The target was a DUF3368 domain-containing protein from Bacteroidota.

Target sequence: MLVVSDTSPITNLLQIGQLALLRQVFGQVVMPQTVYDELSELPYQQLLIDSEPWLVVEVPNQLDLVAKLAAELDPGEAEAIALAVELRADYLIIDELKGRHEAELLGLRIVGLLGVLIQAKQAGYIVAVEPLLMDLRAKAGFRIHPTLYKCVLQLAGESA

Starting binder sequence: MSILEELKKLFKKYGFDVDEIKTLKELAKFLVKEGIKNYERGQKMVSEFSPEQLSEFRKLVKQ

Here is the predicted structure of the unmutated complex.
Amino acid sequence: MLVVSDTSPITNLLQIGQLALLRQVFGQVVMPQTVYDELSELPYQQLLIDSEPWLVVEVPNQLDLVAKLAAELDPGEAEAIALAVELRADYLIIDELKGRHEAELLGLRIVGLLGVLIQAKQAGYIVAVEPLLMDLRAKAGFRIHPTLYKCVLQLAGESA
Amino acid sequence: MSILEELKKLFKKYGFDVDEIKTLKELAKFLVKEGIKNYERGQKMVSEFSPEQLSEFRKLVKQ
């Protein structure tokens, strides 16, 4: 399976101690050099990412596509989308709404961080999604609308 | 003072129990494991690494 990731899914999972879920669900995850550089602005993130050989860094070659996307998106998002197109990735991990829309217009299959958690439960790598949602809110500052929170629990089969 | 001794002193300052650790590689593995348990404390400690200390740990965690 070939998966490309943007910056924030990786940072959020690091902050709750769950980066290994990406390896468990996807095996290998590719990030563009710009995403790696963004993560490396915090030396501790750099050390943790460098310790994971299943996180691979690549440079997109379709510079015209990168430039077009960068007119509307942050550089990391633009490179992640362009790289996912170039590699014919099975998934792009991205949470930002505008970036998700642009990726879908280019025919990419996308997954958000919360979707990754649901997949992790369905595959048996975690027992429950709700504790990780609570950690994301408390430790990573990840905002989750109450409607989305309830929807994620319903999809995970954890409705109370 | 060796780089191992300097780093063990810094780890102890941040409350990590590293007395039994004998090599820099063991210390780097310890940091990666403890980061899973308490990301914020590890982040604060690593922000005090010298460029030389950070460079050494980057080499060791890639092995």

All structures here were computed, so every effect on binding is a prediction, not a measurement.

The first trial combined V32→Y in the binder's helix 2 with Y39→T in helix 3. Compared with the starting design, the variant showed a large loss of predicted affinity. V32 had rested on target S51, and Y39 on target L14, Q15, Y44 and L48. The variant could not be placed reliably, so crowding at 32 and lost aromatic surface at 39 were both possible causes.

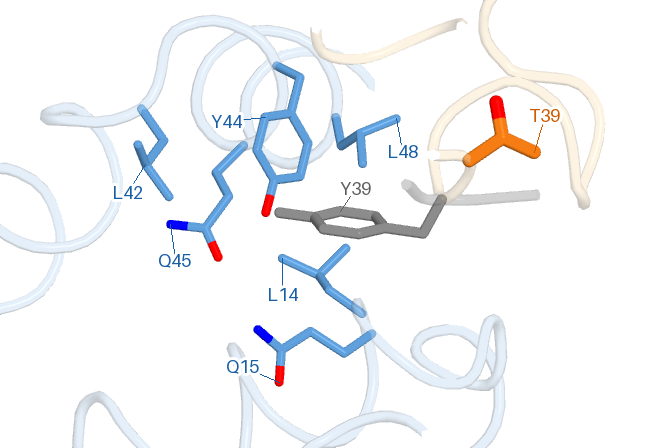
Y39→T near target L14, Q15, Y44 and L48, with the old side chain gray, the new one orange and target residues blue. These views use one predicted model apiece and draw its polar contacts as dashes; only those that persist from model to model count as bonds in the text.

The R58→W form of the binder, edited in helix 4, was predicted to grip the target far less tightly. The arginine had formed a salt bridge with target D50 and a hydrogen bond to target Y36 while lying against Q46 and L47. Tryptophan has no charge to pair with D50, and no dependable pose emerged.

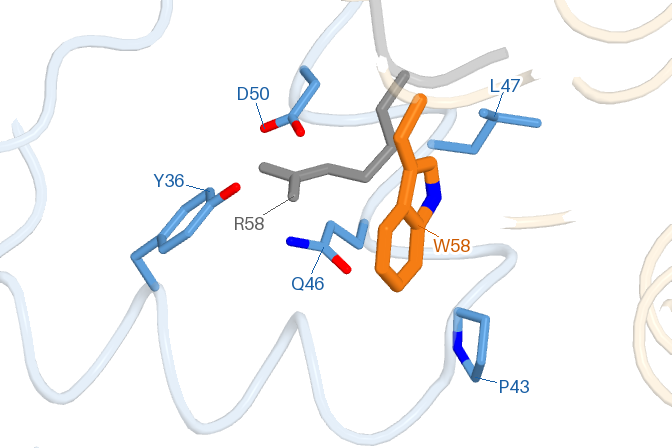
R58→W beside target Y36, Q46, L47 and D50.

L31→R in helix 2 with K62→E in helix 4 made a far looser binder in the prediction. L31 had touched target Y44, and K62 had lain against target D50. One edit put a charge in a hydrophobic contact and the other brought like charges together. Either could have left the binding mode unresolved, as it was here.

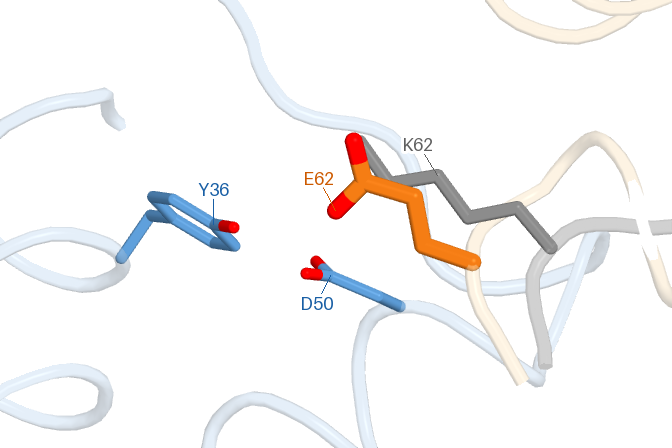
K62→E near target Y36 and D50.

Carrying R58→E, the modelled complex appeared much less stable than the running best, still the starting design. No convincing pose was found. Glutamate probably replaced the attraction to target D50 with repulsion.

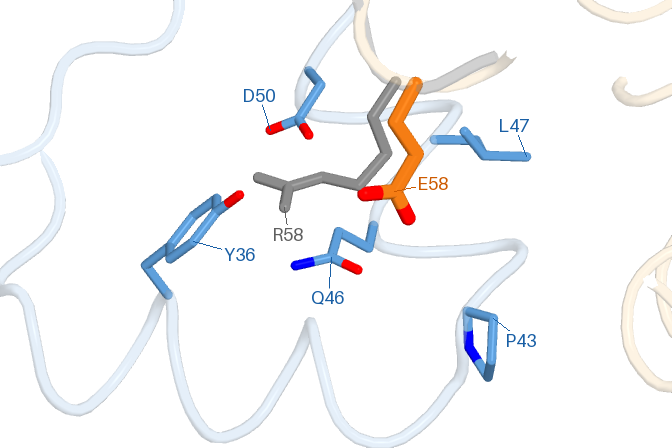
R58→E near target Y36, L47 and D50, with the variant superimposed on the earlier design's pose.

In comparison to the running best, the binder carrying R58→K showed a loss of predicted affinity. Lysine still reached target L47 but gave up the contacts with D50, Y36 and Q46. Positive charge alone was evidently insufficient: arginine's longer reach and branched guanidinium group probably let it engage D50 and Y36 together.

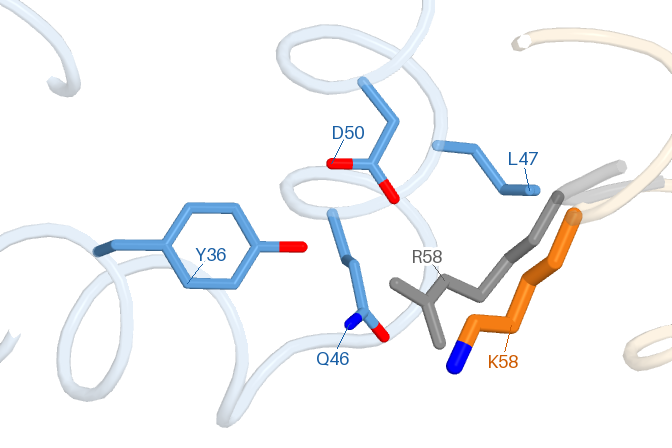
R58→K with target Y36, Q46, L47 and D50.

The F57→W form, edited in helix 4, was expected to hold the target far less tightly. Phenylalanine had sat against target L47, whereas the tryptophan variant had no trustworthy pose. The larger double ring may not have fitted there.

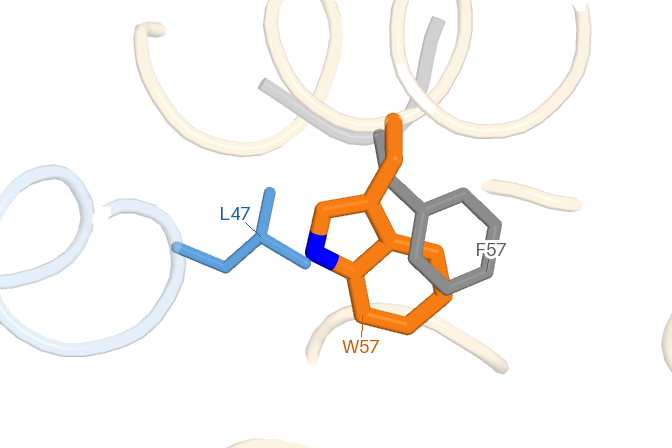
F57→W next to target L47.

F57→M made a tighter binder in the prediction and became the running best. Methionine only grazed target L47, so added contact did not explain the gain. A slimmer, flexible side chain may have let the surrounding residues settle more comfortably.

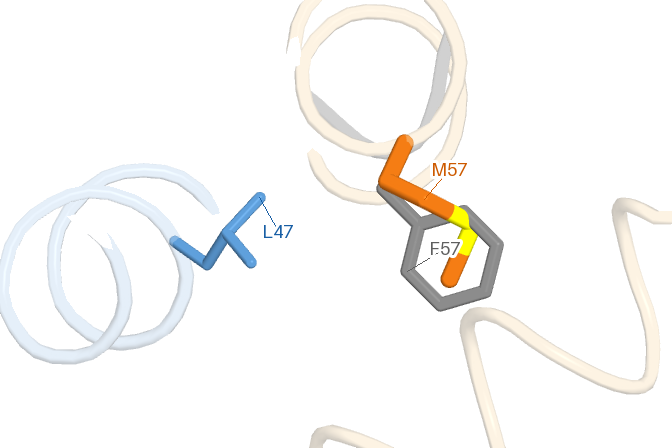
F57→M next to target L47.

Carrying V32→W and M57→V, the modelled complex appeared much less stable than the running best. V32 had by now been touching target L48 as well as S51. Tryptophan kept S51 and hydrogen-bonded to target E52 but left L48, and a backbone hydrogen bond between binder L31 and target Y44 disappeared. V57 packed against target L47, though valine's branched side chain is poorly suited to helices. Neither edit could be blamed alone.

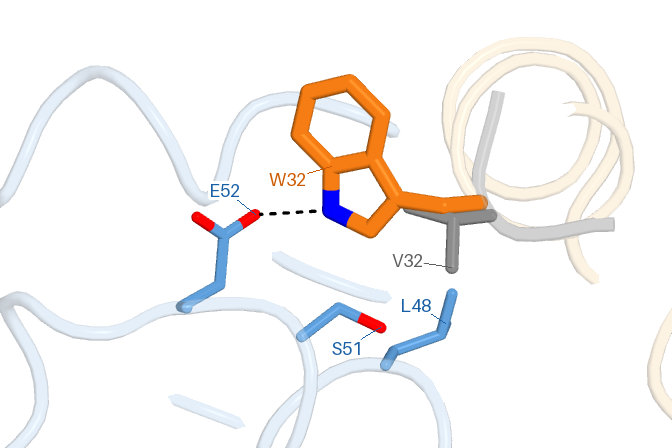
V32→W among target L48, S51 and E52.

Relative to the running best, the binder carrying V32→H showed a drop in predicted affinity. Histidine made hydrogen bonds to target S51 and E52, but the packing on L48 and binder L31's backbone bond to target Y44 were again lost. Such polar bonds compete with water, and they apparently did not make up for valine's compact hydrophobic fit.

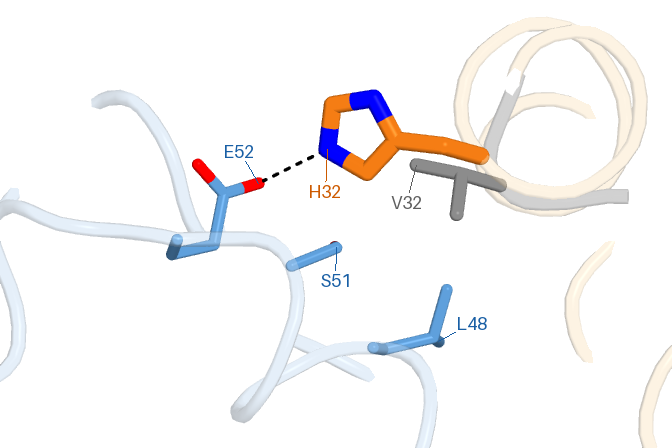
V32→H among target L48, S51 and E52.

The R58→Q form was predicted to grip the target less tightly. Like lysine, glutamine retained only the contact with target L47. Being neutral and shorter than arginine, it could not form the salt bridge to D50, and it also missed Y36.

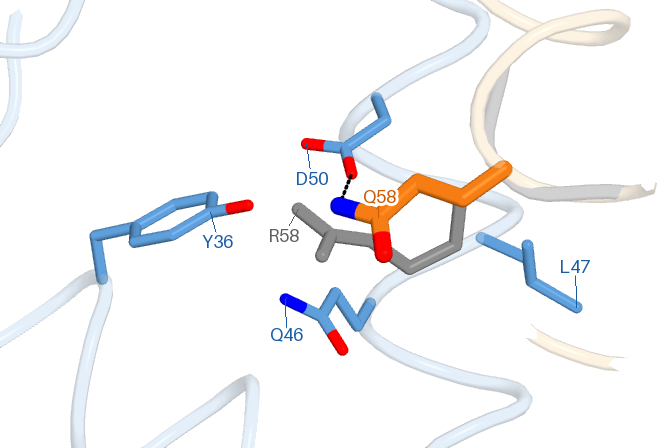
R58→Q with target Y36, Q46, L47 and D50.

F49→Y, in a loop of the binder, gave a looser binder than the running best in the prediction. Both rings merely brushed target L47, so the contacts offered no explanation. The added hydroxyl may have been awkward for the binder's own packing.

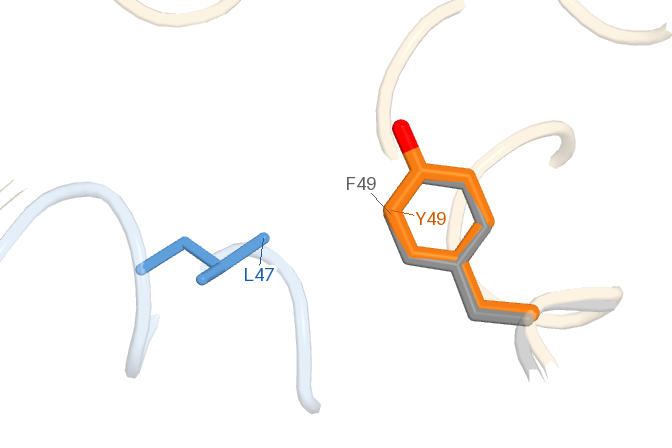
F49→Y near target L47.

Carrying Y39→F and Q43→K, both in helix 3, the modelled complex appeared more stable, and the pair was carried forward alongside M57. In the preceding model, Y39 had hydrogen-bonded to target Q45 and packed against it and L14, Q15, Y44 and L48. Phenylalanine lost the bond, kept the packing and added target L42. At binder position 43, contact moved from target Y44 to L42. Fuller coverage of this largely hydrophobic patch may have helped, but the edits' shares could not be separated.

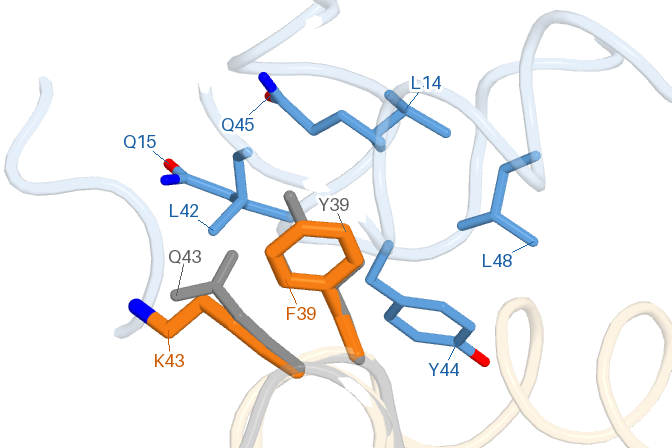
Y39→F and Q43→K against target L14, Q15, L42, Y44, Q45 and L48.

In comparison to the running best, the binder carrying I36→P in helix 2 showed a gain in predicted affinity, and the edit was kept. Isoleucine had only skimmed target G17, whereas proline packed on target L48. Binder L31 lost both its packing and its backbone hydrogen bond with target Y44, so neither seemed indispensable. The smaller residue may have allowed the helix to seat differently.

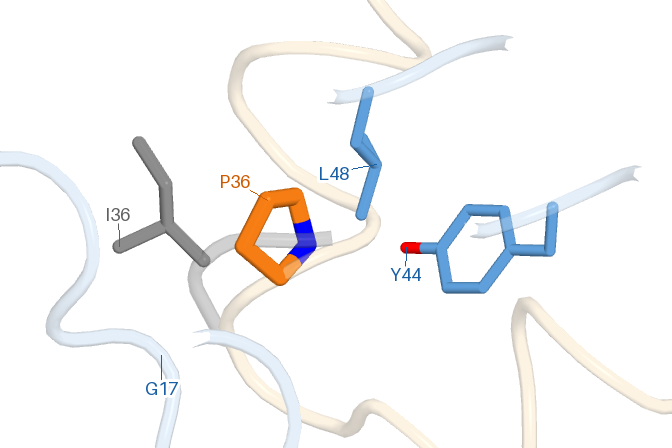
I36→P near target G17, Y44 and L48.

The F39→L form was computed to hold the target less tightly. Leucine kept target Q15 and Y44 but no longer reached L14, L42, Q45 or L48. Binder L31 regained its contacts with target Y44, and binder V32 met target L48, without making up the difference. The patch seemed to need the breadth of an aromatic ring as well as hydrophobicity.

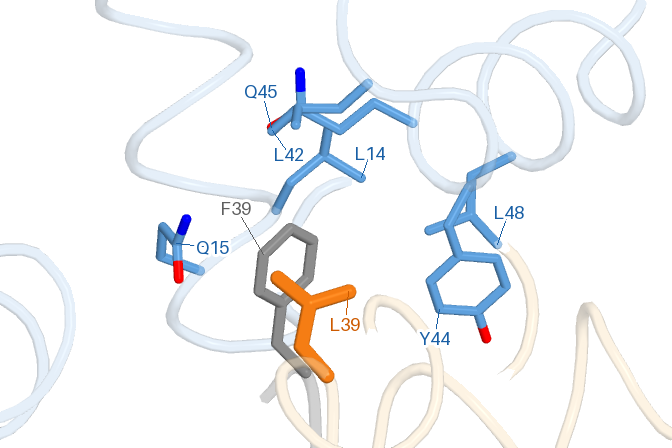
F39→L against target L14, Q15, L42, Y44, Q45 and L48.

P36→A left the binder neither appreciably tighter nor looser in the prediction, and proline stayed. Alanine gave up target L48 and only brushed G17, while binder V32 picked up L48 and binder L31 recovered its packing and backbone bond with target Y44. The neighbors apparently compensated, suggesting that proline's ring was not essential.

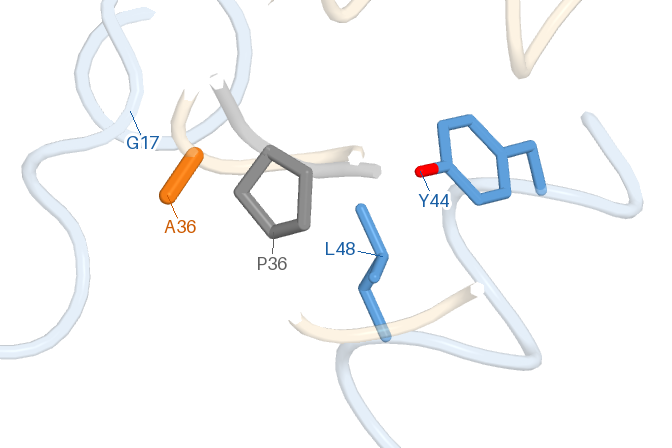
P36→A near target G17, Y44 and L48.

Carrying R58→N, the modelled complex appeared far less stable than the running best. The binder shifted, and asparagine hydrogen-bonded to the backbone of target R143 and H145 and packed on I144 and H145, with none of arginine's former partners. This short, neutral side chain probably could not anchor helix 4 at target D50 and Y36.

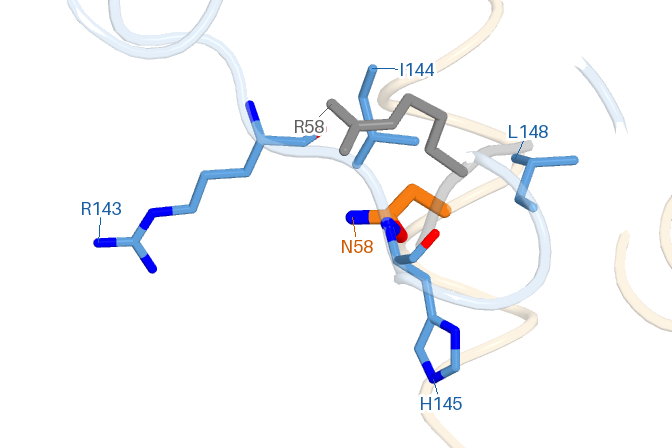
R58→N near target R143, I144, H145 and L148, with the earlier binder superimposed on the variant's pose.

Relative to the running best, the binder carrying P36→V showed essentially no change in predicted affinity, and proline was again retained. Valine traded target L48 for a faint touch on G17, and binder L31's contacts with target Y44 returned. With proline, alanine and valine performing alike, the earlier gain plausibly came from shedding isoleucine's bulk.

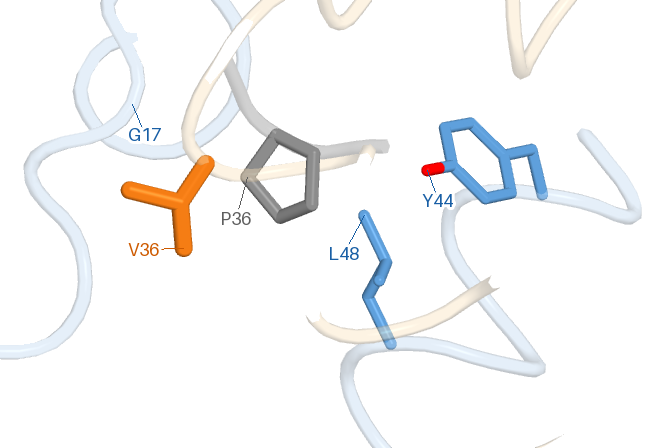
P36→V near target G17, Y44 and L48.

The form with F39→T and G42→V, both in helix 3, was predicted to grip the target far less tightly. Threonine, like leucine, reached only target Q15 and Y44, and V42 grazed Y44 just as glycine had. Binder K43 lost target L42, while binder P36 gained target G17. Removing the ring probably contributed, although the two branched residues may also have strained the helix.

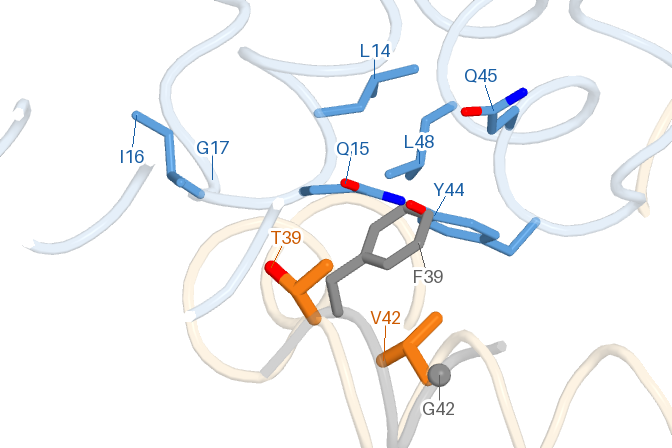
F39→T and G42→V near target L14, Q15, Y44, Q45 and L48.

The best design overall carried I36→P, Y39→F, Q43→K and F57→M. It was predicted to bind far better than the starting design, with a confidently modelled interface.

Final binder sequence: MSILEELKKLFKKYGFDVDEIKTLKELAKFLVKEGPKNFERGKKMVSEFSPEQLSEMRKLVKQ

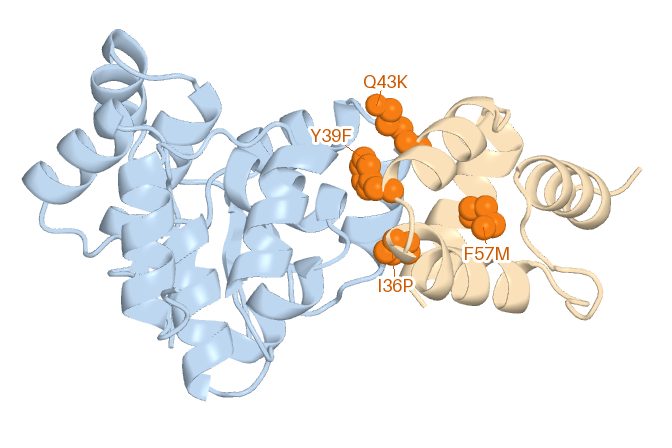
The final complex, with the target pale blue, the binder pale orange and the side chains that differ from the start as orange spheres.

For this target, the predictions favored two anchors. One was an aromatic ring at binder position 39, phenylalanine in the best design, spread across target L14, Q15, L42, Y44, Q45 and L48, with binder K43 alongside on L42 and Y44. The other was arginine at binder position 58, paired with target D50 and hydrogen-bonded to target Y36. Every replacement tried for that arginine lowered predicted affinity, even lysine.

Around these anchors, the models favored modest side chains: valine at binder position 32 against target S51, proline, alanine or valine at 36, and methionine at 57. Phenylalanine was preferred to tyrosine at 49. Binder V46, L54 and V61 covered target L47, and binder G35 made a backbone hydrogen bond to target Y44, though none of these was varied. Binder K62 lay against target D50 and was changed only as part of a pair. The predictions argued against a smaller, nonaromatic residue at 39, large rings at 32, tryptophan at 57 and negative charge facing target D50.